A tyrosine, the only aromatic residue in the site, lay beside a patch of isoleucines and valine on translation initiation factor IF-1 from Anaplasmataceae. An 87-residue minibinder was modelled against this surface. All structures and outcomes described here were computed, and none was tested by experiment.

Target sequence: MVTKEGIIEAEGIVIKLLRDATFMVRLNDNYEIIAHASGKIRKSKIRILMHDRVLVEISTYGINKGEVGKGRIIRRLKVTDA

Starting binder: GKPVISKKNKRELLKFFSQIEKVIDAAERAFKQGASKEERIIAKKNIEQFYRLAKALASKYVKTDKEIDRKFKRLERKYYKFKKRNQ

Folding the sequences together gives this model.
């Protein structure tokens, strides 16, 4: 049995395009993370634009070492999911 | 839209809350045992960063999931007690 231990999925909104397939994603009004596009996103040449809703994987795996997980965008979400 | 959290994602979120509580407990033990000024600064920074992430993740669900609300409030009380005691 394989589980995604230490991974939390969260929706967010792209608020800034950065270099090298990297994005600033707002998880709520008061918290933003840096997330990179997953290999599947990049290989599929999916364009991620300002204000897109995205699903981000956030790792909690390094908490005991004082590391905060980085975000990885795994999917672009449809606007009508609201 | 109504935020719905998967059972697996909820389990990981609640586990994350518990992990932060354990980090706080370990930090307070280390502080009592004479942790250096540098060690205290690093620990406080890390705990604040973890708490802020947990709050951001929990905020989507606290109004619609009673367990997440209850467990997050427990973490929140523990965090602010830690912060006040170790200013």
């Amino acid at each position: 049995m394989v589980t995604k231990e230490g991974i939390i999925e969260a929706e967010g909104i792209v608020i800034k395009l950065l270099r090298d397939a990297t994005f600033m994603v707002r998880l709520n009004d008061n918290y933003e993370i840096i997330a990179h596009a997953s290999g599947k996103i990049r290989k599929s040449k999916i364009r991620i634009l300002m204000h897109d809703r995205v699903l981000v994987e956030i790792s909690t795996y390094g908490i005991n070492k004082g590391e905060v997980g980085k975000g990885r965008i795994i999917r672009r979400l449809k606007v009508t999911d609201a | 839209g109504k935020p719905v959290i998967s059972k697996k994602n909820k389990r990981e979120l609640l586990k994350f809350f518990s992990q932060i509580e354990k980090v706080i407990d370990a930090a307070e033990r280390a502080f009592k045992q004479g942790a250096s000024k540098e060690e205290r600064i690093i620990a406080k920074k890390n705990i604040e960063q973890f708490y802020r992430l947990a709050k951001a993740l929990a905020s989507k669900y606290v109004k619609t999931d009673k367990e997440i609300d209850r467990k997050f409030k427990r973490l929140e009380r523990k965090y602010y007690k830690f912060k006040k005691r170790n200013q």

The binder presented two helices. From the first, Phe16 rested against the target's Ile8, Thr60 and Ile63, while Asn9 and Glu12 hydrogen-bonded to target backbone. From the second, Arg52, Leu53 and Ala56 gathered around the target's Tyr31, and Phe50 covered Ile63 and the stretch from Gly66 to Val68. Each step made swaps in the binder and was compared with the running best, initially this starting design.

The first step, Leu13Asn, was predicted to leave binding about the same. In the first helix, leucine only grazed the target's Ile8, and asparagine did likewise. With so little contact, there was probably little to lose by making the position polar. The swap was not kept.

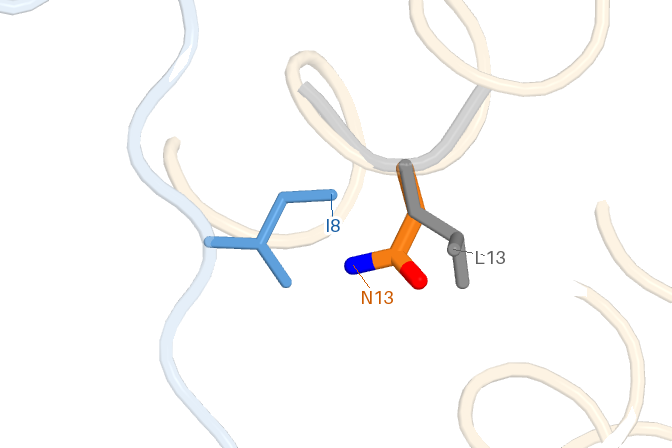
Leu13Asn beside Ile8, with the old side chain in gray, the new one in orange and target residues in blue. Each close-up shows one of several predicted models, with close polar atoms joined by dashes; the text follows the consensus of the predictions, so the two can differ.

Glu12Leu with Arg52Met was predicted to impair binding severely. Glu12 had lain against the target's Glu5 and hydrogen-bonded to the backbone of Gly6, while Arg52 had rested on Tyr31. Both swaps replaced a charged side chain with a hydrophobic one, but the variant could not be placed reliably on the target, so its contacts could not reveal which mattered. Both were discarded.

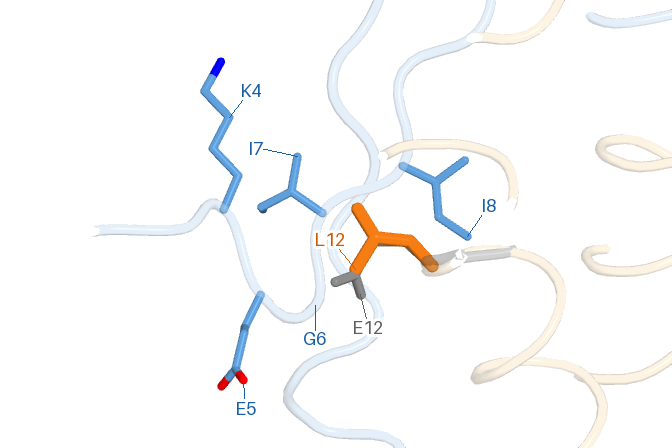
Glu12Leu near target residues Lys4 to Ile8, with the variant overlaid on the earlier pose.

Next came Lys55Arg and Lys60Glu in the second helix, which together were predicted to improve binding. Lys55 had only brushed the target's Asn28, whereas arginine formed a salt bridge with Asp29. Glu60 gave up the lysine's hydrogen bonds to the backbone of Glu11 and Leu27 and merely skimmed Asn28. The new charge pair offered a plausible explanation, although this step could not separate the swaps. Both entered the running best.

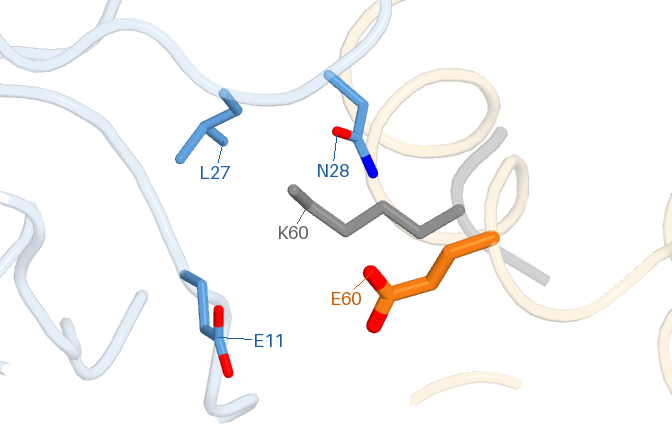
Lys60Glu near the target's Glu11, Leu27 and Asn28.

For Lys8Arg with Gln49Lys, the prediction was improved binding. Lys8 had made no lasting contact, and Arg8 just reached the target's Lys4. Gln49, in light contact with Tyr31, gave way to a lysine that hydrogen-bonded to Tyr31 through its own backbone and also bonded to the backbone of Gly66. Such a long side chain can donate hydrogen bonds to distant carbonyls, though the gain belonged to the pair. Both were carried forward.

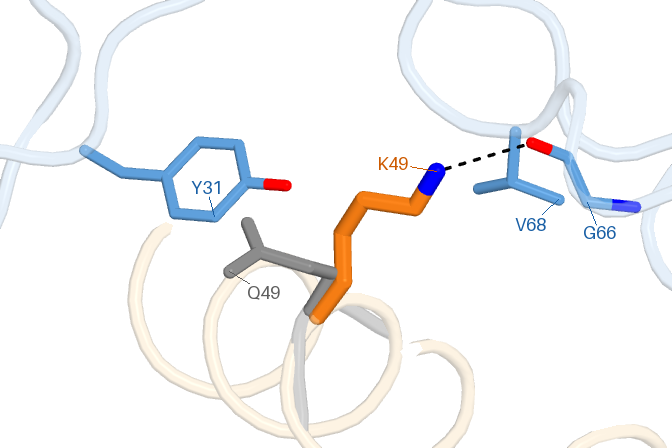
Gln49Lys with the target's Tyr31, Gly66 and Val68.

Phe50Ala, made alone, was predicted to improve binding. The phenylalanine had covered the target's Ile63, Gly66 and Val68, and alanine touched only Ile63. Elsewhere, however, the binder's Asn46 gained a hydrogen bond to the backbone of Asn64, Arg8 gained one to the backbone of Ile7, and Lys49 settled against Gly66. Removing the ring may have let neighbouring residues seat more closely. This variant became the running best.

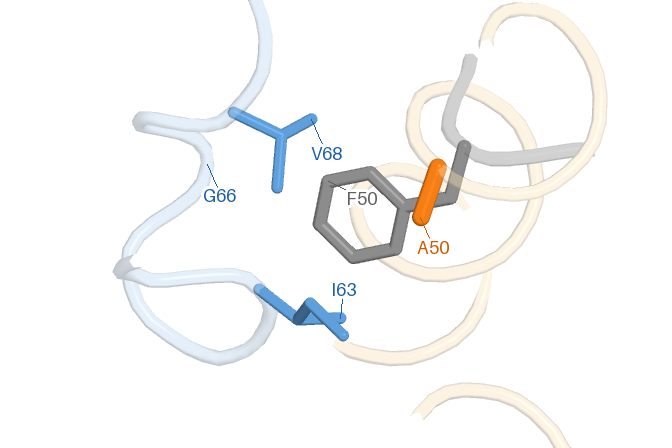
Phe50Ala facing the target's Ile63, Gly66 and Val68.

Combining Ala50Tyr with Leu53Arg greatly impaired predicted binding. Ala50 had touched the target's Ile63, and Leu53 had nestled among Tyr31, Ile58 and Val68. No dependable pose emerged for the variant. Restoring a ring at position 50 could have crowded the interface, and a charge would be poorly suited to the hydrophobic surroundings of position 53. Neither swap was retained.

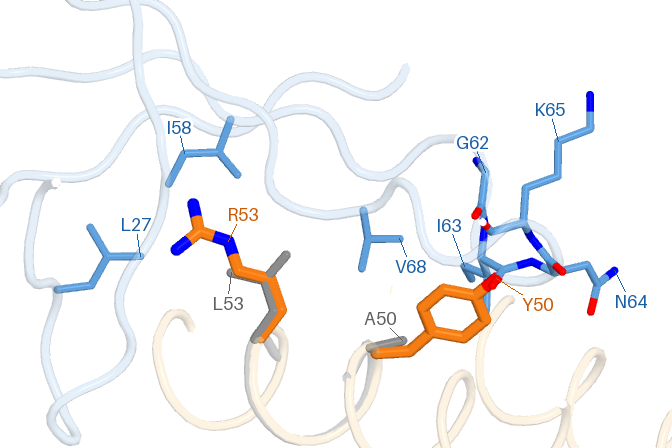
Leu53Arg and Ala50Tyr near the target's Ile58, Ile63 and Val68, with the variant overlaid on the earlier pose.

Arg52Lys and Leu53Phe together were predicted to impair binding sharply. Lys52 made only glancing contact with the target's Tyr31, where arginine had lain against it. Phe53 kept the leucine's partners and added Gly69, but the binder lost the hydrogen bonds from the Lys49 backbone to Tyr31 and from Ser59 to Asn28. The larger ring may have displaced the helix, although either swap could have contributed. The running best stood.

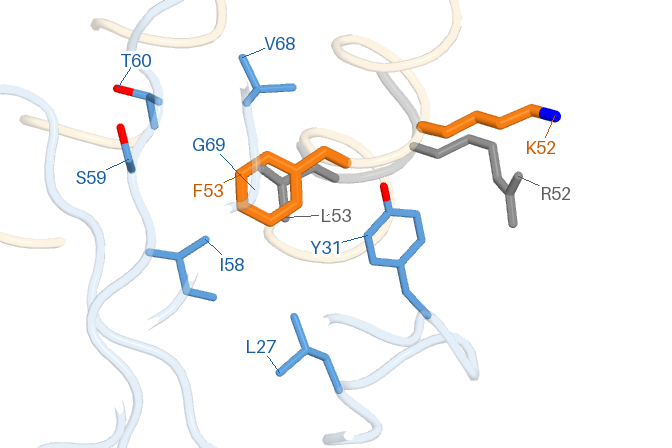
Leu53Phe and Arg52Lys near the target's Tyr31, Ile58, Val68 and Gly69.

The pairing of Asn46Arg and Leu57Tyr brought a large impairment in predicted binding. Arg46 kept the bond to the target's Asn64 backbone and spread along Asn64, Lys65 and Gly66. Tyr57 extended beyond Ile8 to Glu9 and Ala10, bonding to the Glu9 backbone. Meanwhile the binder's Phe16 left Ile8, and Lys49 lost its hold on Gly66. The larger residues seemed to gain contacts at their neighbours' expense, and both were dropped.

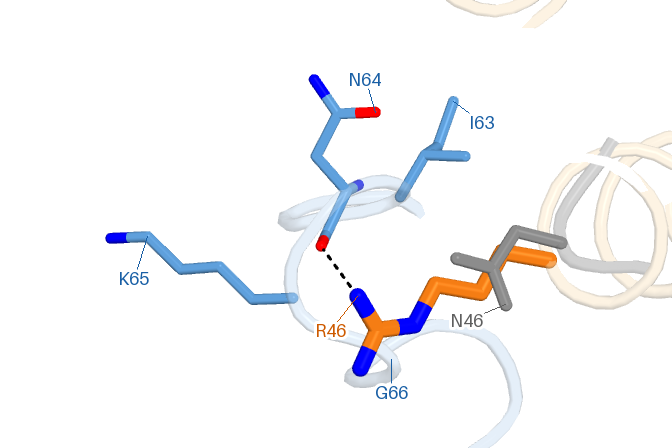
Asn46Arg alongside target residues Ile63 to Gly66.

Lys49Ser was predicted to impair binding. Serine preserved the backbone hydrogen bond to the target's Tyr31 and added another bond to that residue, but it lost the bond to the Gly66 backbone and the packing against Gly66 and Val68. Lysine's length, which let it span these residues, therefore appeared useful, and Lys49 stayed.

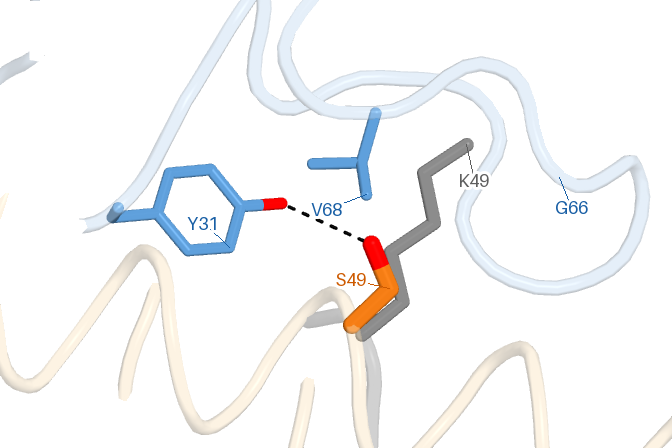
Lys49Ser with the target's Tyr31, Gly66 and Val68.

With Glu12Ile, predicted binding hardly changed. Isoleucine exchanged the hydrogen bond to the target's Gly6 backbone for packing along Glu5, Gly6 and Ile7. The binder's Asn9 gained contact with Ile8 as Phe16 lost it, and Lys15 lost a salt bridge to Glu5. The swap was not adopted. Tolerance of a hydrophobic residue here cast suspicion on Arg52Met in the earlier pair, without proving it responsible.

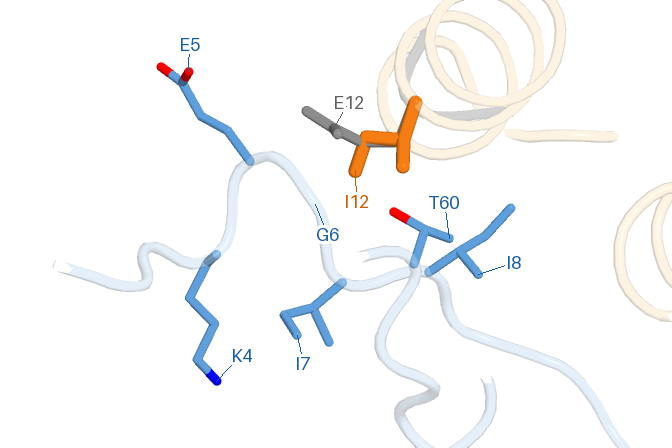
Glu12Ile beside target residues Lys4 to Ile8.

Glu60Thr made no clear difference to predicted binding. In the running best, Glu60 now hydrogen-bonded to the target's Asn28, and threonine did the same. A neutral hydroxyl apparently served as well as a carboxylate, and the design kept Glu60.

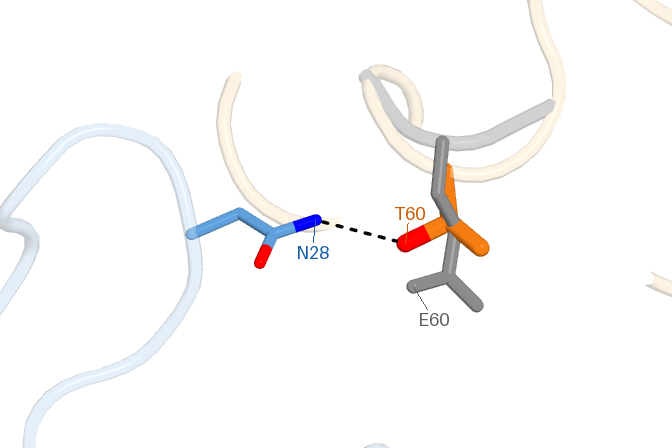
Glu60Thr next to the target's Asn28.

Val23Ile with Lys45Arg was predicted to leave binding much as it was. Isoleucine maintained the valine's contact with the target's Ile63 and also reached Asn64, while neither residue at position 45 engaged the target consistently. These conservative swaps preserved the existing chemistry and were not carried forward.

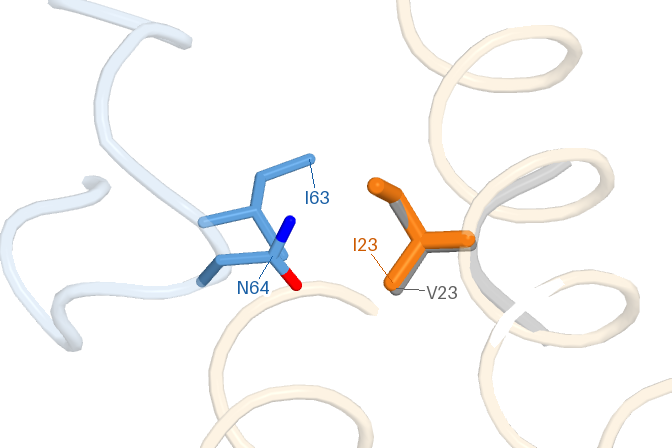
Val23Ile against the target's Ile63 and Asn64.

The swap Ser59Ile was predicted to be roughly neutral for binding. A hydrogen bond to the target's Asn28 became a packing contact with the same residue, and the binder's Lys15 lost its salt bridge to Glu5. Neither polar interaction seemed indispensable. Ser59 remained.

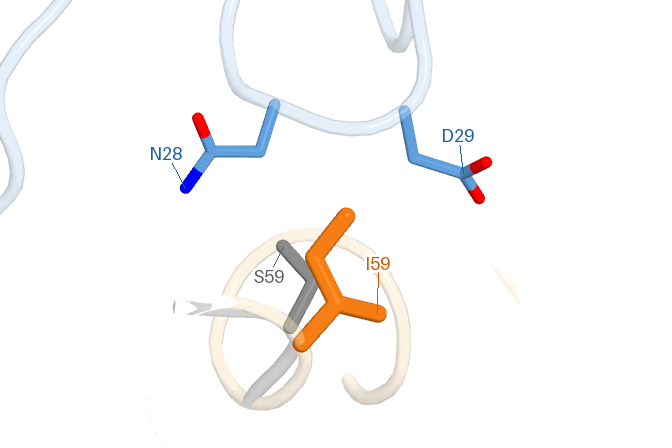
Ser59Ile near the target's Asn28 and Asp29.

Arg8Gln with Phe16Pro was predicted to impair binding greatly. Gln8 touched the target's Thr3 but lost the arginine's hydrogen bonds to the backbone of Lys4 and Ile7. Pro16 still met Thr60 and Ile63 but no longer reached Ile8, and the binder's Val23, Asn46 and Lys49 also lost contacts. Proline lacks the amide hydrogen that a helix needs, so distortion was a plausible cause, though its effect was not isolated. Both swaps were set aside.

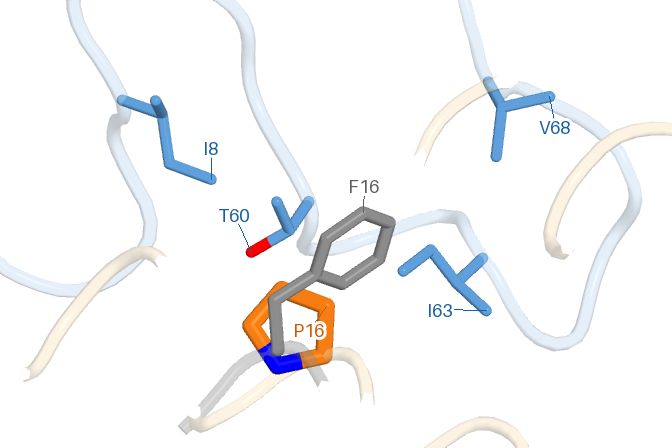
Phe16Pro facing the target's Ile8, Thr60 and Ile63.

Arg52Lys, this time with Glu60Ala, left predicted binding essentially unchanged. Lysine lay against the target's Tyr31 as arginine had, while alanine gave up the hydrogen bond to Asn28 and only grazed it. Neither was kept. Since lysine was tolerated here, Leu53Phe became the likelier cause of the earlier loss with Arg52Lys.

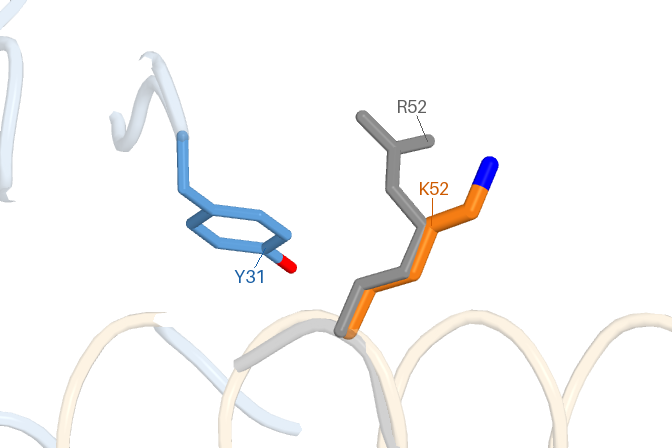
Arg52Lys against the target's Tyr31.

Ala50Leu and Glu60Lys jointly impaired predicted binding. Leucine reached the target's Val68 as well as Ile63, and Lys60 traded the bond to Asn28 for a salt bridge with Glu11. However, the binder's Asn46 and Lys49 lost their bonds to the backbone of Asn64 and Gly66, and Leu13 left Ile8. The pattern suggested renewed crowding at position 50, and the running best was unchanged.

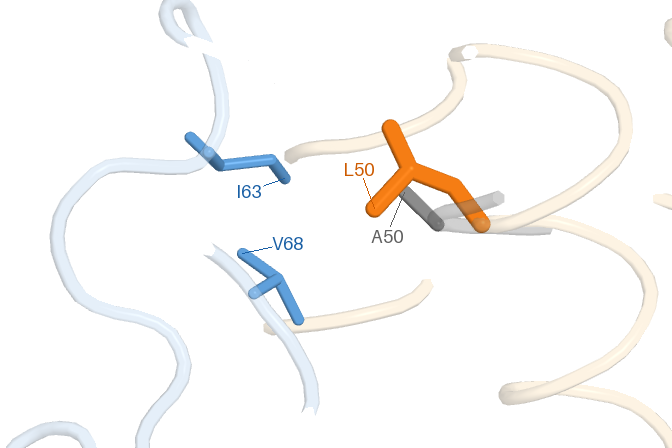
Ala50Leu facing the target's Ile63 and Val68.

On its own, Glu60Lys was predicted to have little effect on binding. Lysine lost the hydrogen bond to the target's Asn28 and only lightly touched that residue and Glu11. It was not kept, but it pointed to Ala50Leu as the liability in the preceding step. It also suggested that Lys55Arg had supplied the earlier gain shared with Lys60Glu.

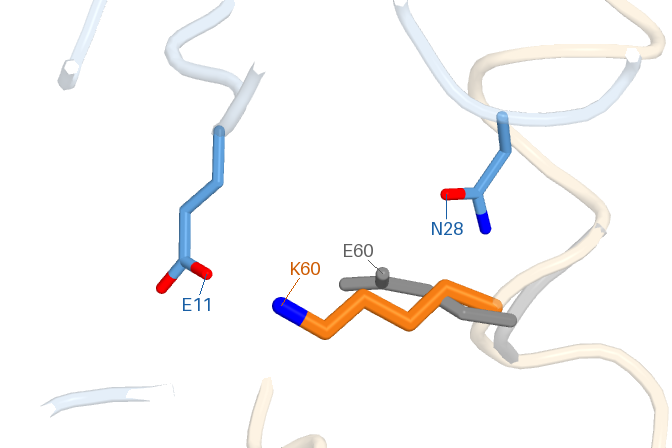
Glu60Lys near the target's Glu11 and Asn28.

The best design overall was therefore the one reached with Phe50Ala, which also carried Lys8Arg, Gln49Lys, Lys55Arg and Lys60Glu. It was predicted to bind far better than the starting design, and its interface was modelled with confidence.

Final binder: GKPVISKRNKRELLKFFSQIEKVIDAAERAFKQGASKEERIIAKKNIEKAYRLARALASEYVKTDKEIDRKFKRLERKYYKFKKRNQ

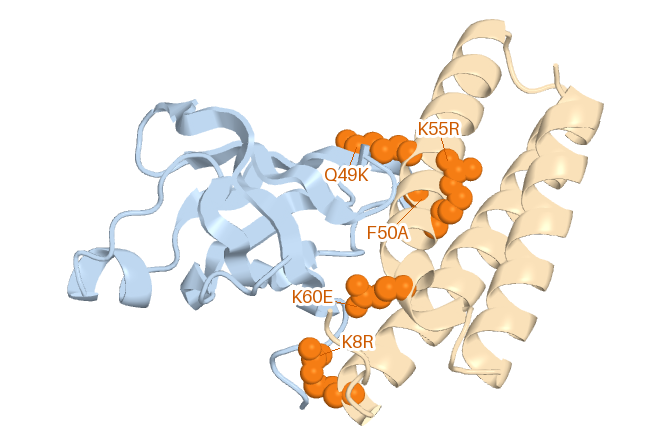
The final complex, with the target in pale blue, the binder in pale orange and side chains that differ from the start as orange spheres.

The predictions favored a closely fitted hydrophobic centre. The binder's Phe16, Val23 and Leu57 covered the target's Ile8 and Ile63 between them, Leu53 fitted among Tyr31, Ile58 and Val68, and a small alanine suited position 50. Around this centre, they favored a long lysine at binder position 49 reaching Gly66, arginine at 55 opposite Asp29, and arginine or lysine at 52 against Tyr31. Arg8 and Asn46 added hydrogen bonds to target backbone, while positions 12, 13, 59 and 60 accepted changes in chemistry.

The predictions disfavored bulk at binder position 50 and shortening Lys49 to serine. On evidence from paired swaps, they also argued against a ring or charge at 53, methionine at 52, proline at 16, and enlarging 46 and 57 together. Added contact did not reliably help: the favored side chains were those that left room for their neighbours to reach the target.